Student: The target is 8-oxo-dGTP diphosphatase from Gammaproteobacteria: MSVEKTEPVEKTPTRLPVAECVSFLLIKEGSCLLERRSATKASDPNIIAIPGGHIEAGENQAQALQREVQEELGVDATRSVYLCSLYHPTEFELQLLHYYVVDQWQGEIACHEADEVFWTPIAPSAVETIADKIAIQEFQRLYPCYLAL

The starting binder is a nanobody: EVQLVESGGGLVQPGGSLRLSCAASGFTFKRSSMSWVRQAPGKGLEWIGRIYPGGSTLYNPSLKSLVTISRDNSKNTLYLQMNSLRAEDTATYYCAKKGTLTGGTISRNAPVYWGQGTTVTVSS

How does it sit on the target?

Tutor: The structures and outcomes we discuss come from a structural model, so they are plausible predictions that no measurement has checked. Numbering is sequential along each chain, with no antibody scheme.

CDR3 pairs with the target's backbone: binder L101, I106 and R108 make backbone hydrogen bonds to target I109, V117 and D115, respectively. In CDR1, R31 lies against target loop residues G107 and E108, while S33 hydrogen-bonds to target H112. CDR2 reaches target Q70 on a helix, and D76 and Q106 on strands. Each step modifies the best design so far, called the template.

Student: What does S56I do?

Tutor: It ranks worse. Binder S56 hydrogen-bonds to target Q70, which an isoleucine side chain cannot do. That loss may be the cause, but the variant has no reliable placement to inspect.

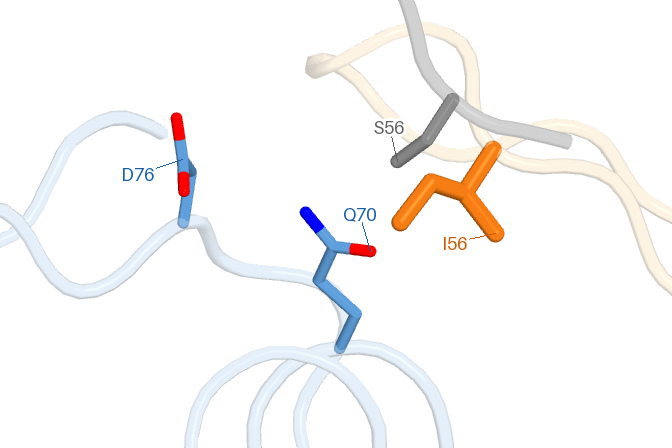
Binder S56I beside target Q70 and D76, with the old side chain gray, the new one orange and target residues blue. Each close-up shows one of several predicted models, with close polar atoms joined by dashes; the text follows the consensus of the predictions, so the two can differ.

Student: And R31Y + G54K + L101V?

Tutor: That comes out far behind in the prediction. In the template, these positions hydrogen-bond through their backbones to target E108, D76 and I109, respectively. All three CDRs change together and the resulting pose is uncertain, so no single replacement can be blamed.

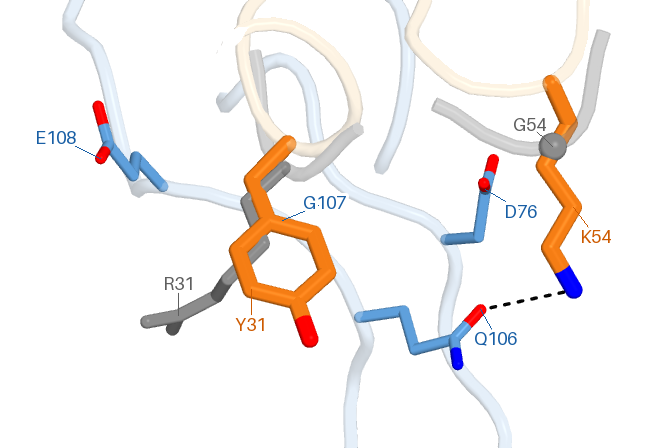
Binder R31Y + G54K with target D76, Q106, G107 and E108.

Student: What about L101K alone?

Tutor: It is predicted to be strongly deleterious. Binder L101 nestles against target I109 and W119. The lysine's contacts are unresolved, but putting a charge against these hydrophobic side chains is probably costly.

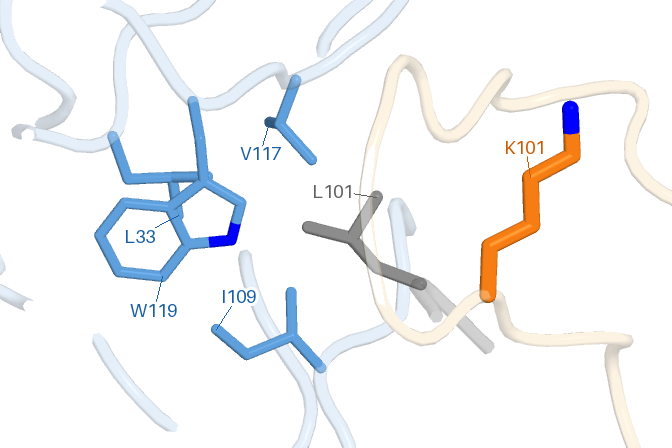
Binder L101K with target L33, I109, V117 and W119.

Student: How does R31K + K97R + T105E fare?

Tutor: It ranks far worse. Binder R31 hydrogen-bonds to the backbone of target G107, K97 only grazes target E108, and T105 rests on target E116 and F118. A glutamate beside E116 might be repelled, but with three replacements and no dependable pose, that remains a guess.

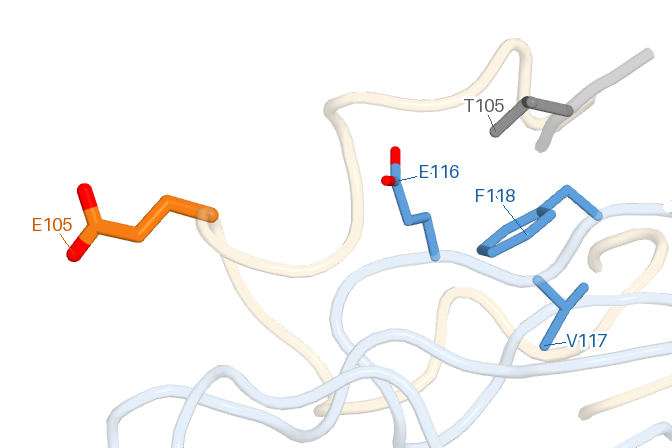
Binder T105E, laid onto the template's pose, with target E116, V117 and F118.

Student: What happens with R50N?

Tutor: It comes out behind. Binder R50, in CDR2, leans on target H112. The shorter asparagine may fail to reach that ring, although the model cannot place this variant with confidence.

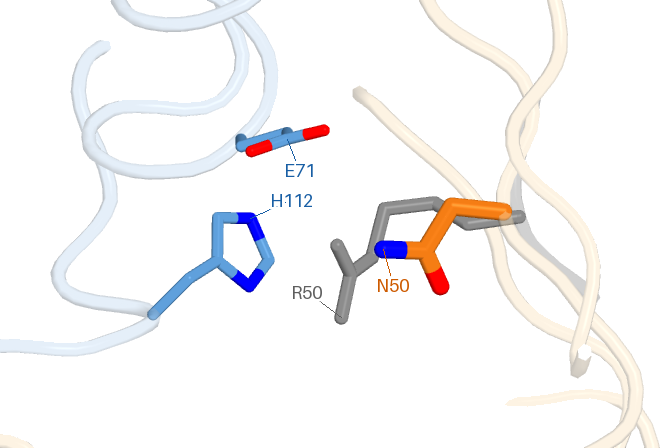
Binder R50N with target E71 and H112.

Student: And R108L?

Tutor: This step ranks far worse. Binder R108 lies along target H112, E113 and D115, hydrogen-bonding to the E113 backbone and forming a salt bridge with D115. Leucine's side chain can make neither polar interaction, which likely explains the drop. No clear pose emerges for it.

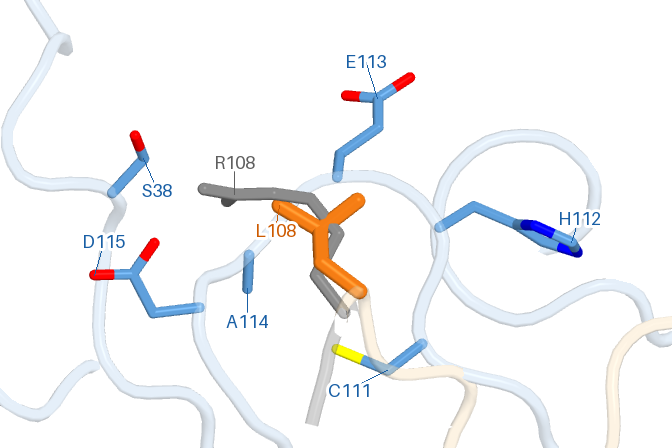
Binder R108L, overlaid on the template's pose, with target S38 and C111 through D115.

Student: What comes of G54R + T102D?

Tutor: The pair is predicted to be deleterious. The backbone of binder G54 hydrogen-bonds to target D76, while binder T102 has no consistent partner. Arginine near an aspartate sounds attractive, but glycine may allow a backbone shape that larger residues resist. The new geometry is uncertain, and T102D could also be responsible.

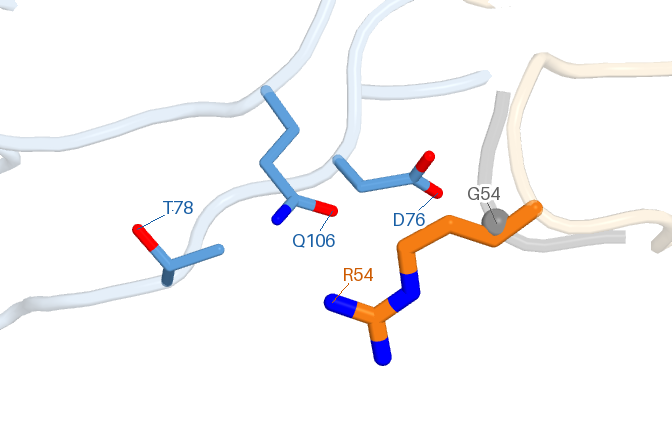
Binder G54R with target D76, T78 and Q106.

Student: How about I106Y?

Tutor: It ranks worse. Binder I106 pairs backbone to backbone with target V117, on a strand. Tyrosine could in principle keep that bond, so the contact alone does not explain the result. Its ring may crowd the pairing, but there is no trustworthy pose to check.

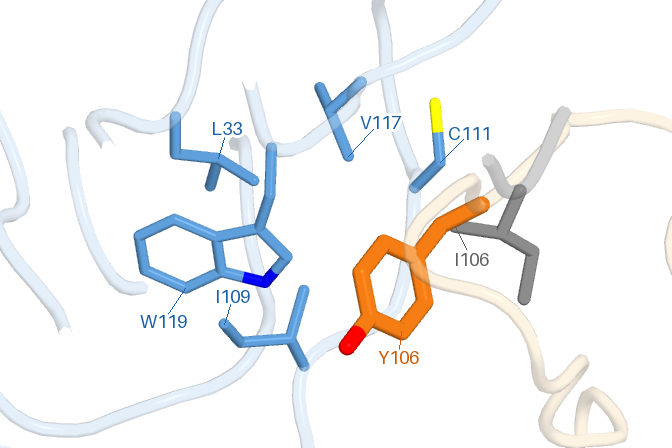
Binder I106Y with target L33, I109, C111, V117 and W119.

Student: And Y52R + I106M?

Tutor: They come out far behind. Binder Y52 rests against target Q70 and G74, and arginine trades that ring for a flexible, charged chain. Methionine removes a beta-branched residue that may favor pairing with target V117. Either could matter, and the variant's placement is unresolved.

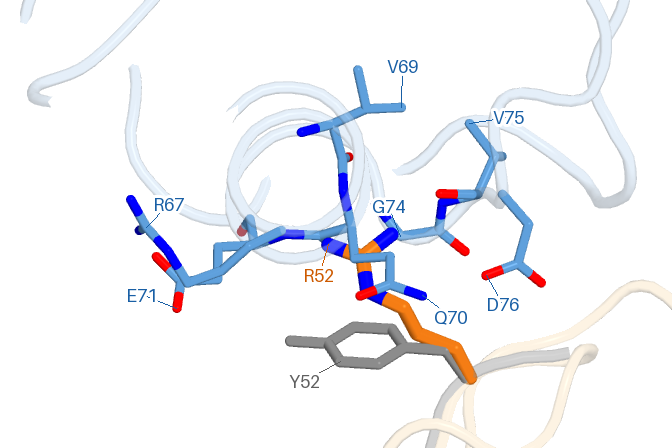
Binder Y52R, laid onto the template's pose, with nearby target residues including Q70, E71 and G74.

Student: What does P53R + S56N give?

Tutor: It ranks far worse. Binder P53 touches target Q106, and binder S56 bonds to target Q70. Losing proline may loosen CDR2, and asparagine may not fit where serine does. Without a settled pose or either replacement alone, we cannot separate them.

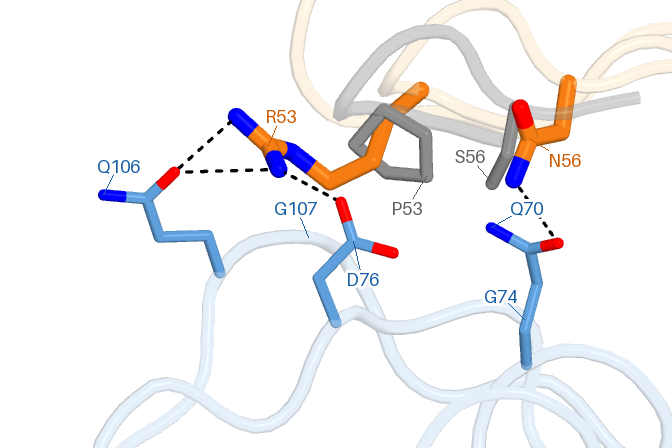
Binder P53R + S56N with target Q70, G74, D76, Q106 and G107.

Student: What about Y52F + T100S?

Tutor: This step is predicted to be deleterious, so the start remains the template. Binder Y52 loses its hydroxyl. Binder T100, which hydrogen-bonds to target E108 and sits against E108 and I109, loses a methyl group. Either small group may matter to the fit, though the new contacts cannot be read reliably.

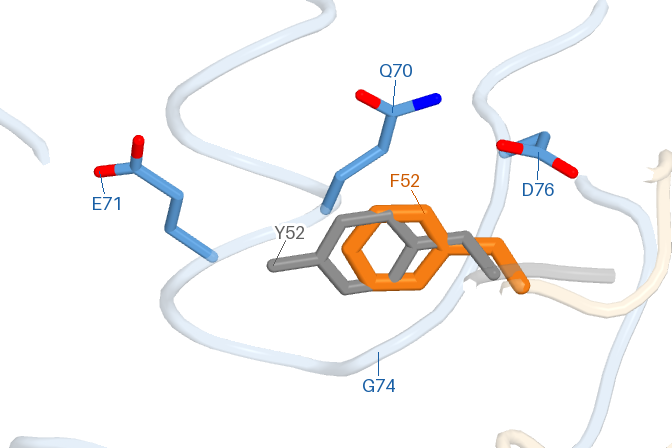
Binder Y52F with target Q70, E71, G74 and D76.

Student: And K98P?

Tutor: It ranks better and becomes the template. Binder K98 hydrogen-bonds to the backbone of target C111; proline gives that up and rests against target A110 and H112. Elsewhere, binder R31 gains a salt bridge with target E108, and binder S107 a hydrogen bond to the backbone of target D115. Proline plausibly fits this target loop while steadying CDR3.

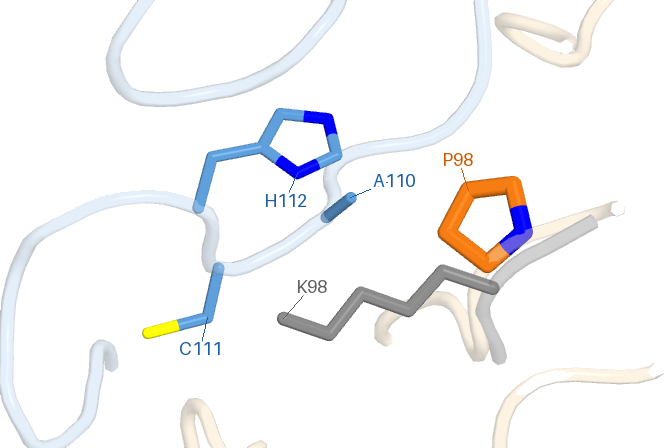
Binder K98P with target A110, C111 and H112.

Student: How does T28Q + R31E + G104Y do?

Tutor: It comes out ahead, and all three replacements carry forward. Binder G104 only skims target V117 through W119, whereas Y104 makes a backbone hydrogen bond with W119. Neighboring T105 exchanges its packing against target E116 for hydrogen bonds to E116 and the V117 backbone.

In CDR1, E31 loses the salt bridge to target E108 but keeps the other contacts, and Q28 loses threonine's faint touch on E108. The longer strand pairing may outweigh those losses, though no replacement is isolated.

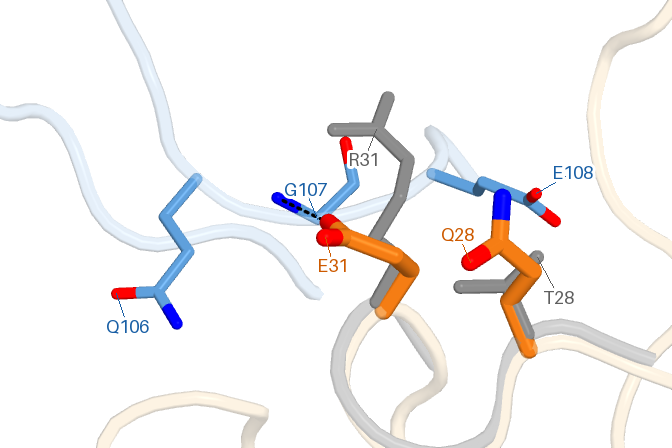
Binder T28Q + R31E with target Q106, G107 and E108.

Student: What happens with T100Y + I106L?

Tutor: It ranks far worse, and the template stays. Binder L106 keeps the bond to target V117 and adds contact with A110 and C111. Binder Y100 still touches target E108 but loses threonine's hydrogen bond to it and the contact with I109. Binder E31 and P53 also lose their packing against target E108 and Q106. The bulky tyrosine may push those loops away, but leucine could contribute too.

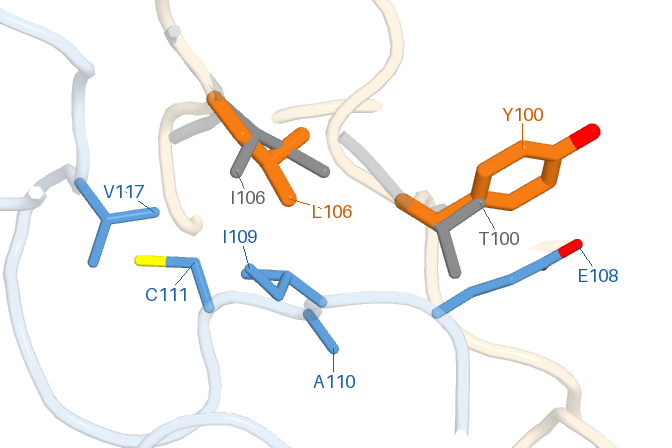
Binder T100Y + I106L with target E108, I109, A110, C111 and V117.

Student: And E31R + L58S?

Tutor: The pair is predicted to be beneficial and becomes the template. Restoring binder R31 recovers the salt bridge with target E108, though the hydrogen bond to the G107 backbone goes. In CDR2, L58 lies against target E71, which S58 hardly reaches. Putting an opposite charge beside E108 is a plausible reason for the gain, but serine may share the credit.

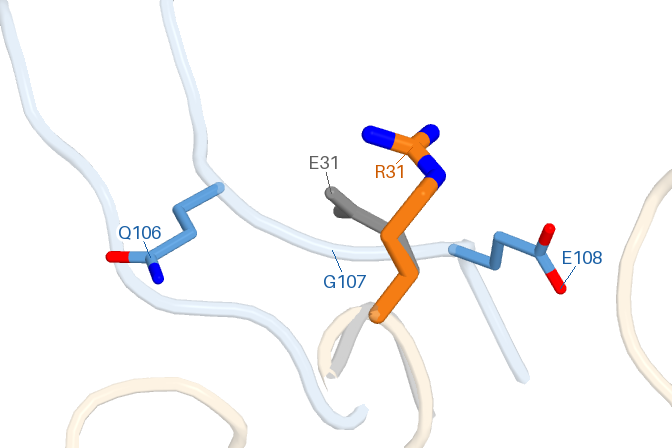
Binder E31R with target Q106, G107 and E108.

Student: Which design is best overall?

Tutor: The one carrying T28Q + L58S + K98P + G104Y, which ranks far better than the start and has a confidently predicted interface: EVQLVESGGGLVQPGGSLRLSCAASGFQFKRSSMSWVRQAPGKGLEWIGRIYPGGSTSYNPSLKSLVTISRDNSKNTLYLQMNSLRAEDTATYYCAKPGTLTGYTISRNAPVYWGQGTTVTVSS

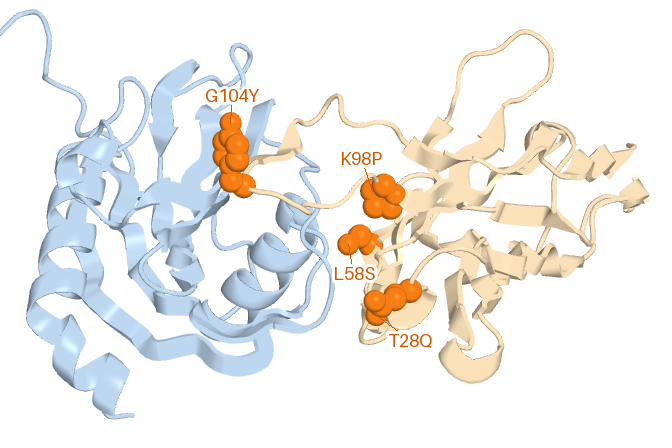
The final complex, with the target pale blue, the binder pale orange and side chains that differ from the start as orange spheres.

Student: So what does this target want from a binder?

Tutor: The predictions favor a CDR3 that pairs with the target strand from D115 to W119, using binder positions 104 to 108. Single replacements support proline at 98 against target A110 and H112, hydrophobic leucine at 101 against I109 and W119, isoleucine over tyrosine at 106, and arginine at 108 beside D115. They also favor keeping binder R50 and S56, although the latter's bond to target Q70 is not seen in the final design.

Combined steps suggest, less firmly, arginine at 31 and compact threonine at 100 beside target E108, along with binder Y52, P53, G54, Y104 and T105. The predictions argue against a charge at 101 or a nonpolar residue at 108, and more tentatively against bulk at 54 or 100 and an acidic residue at 105.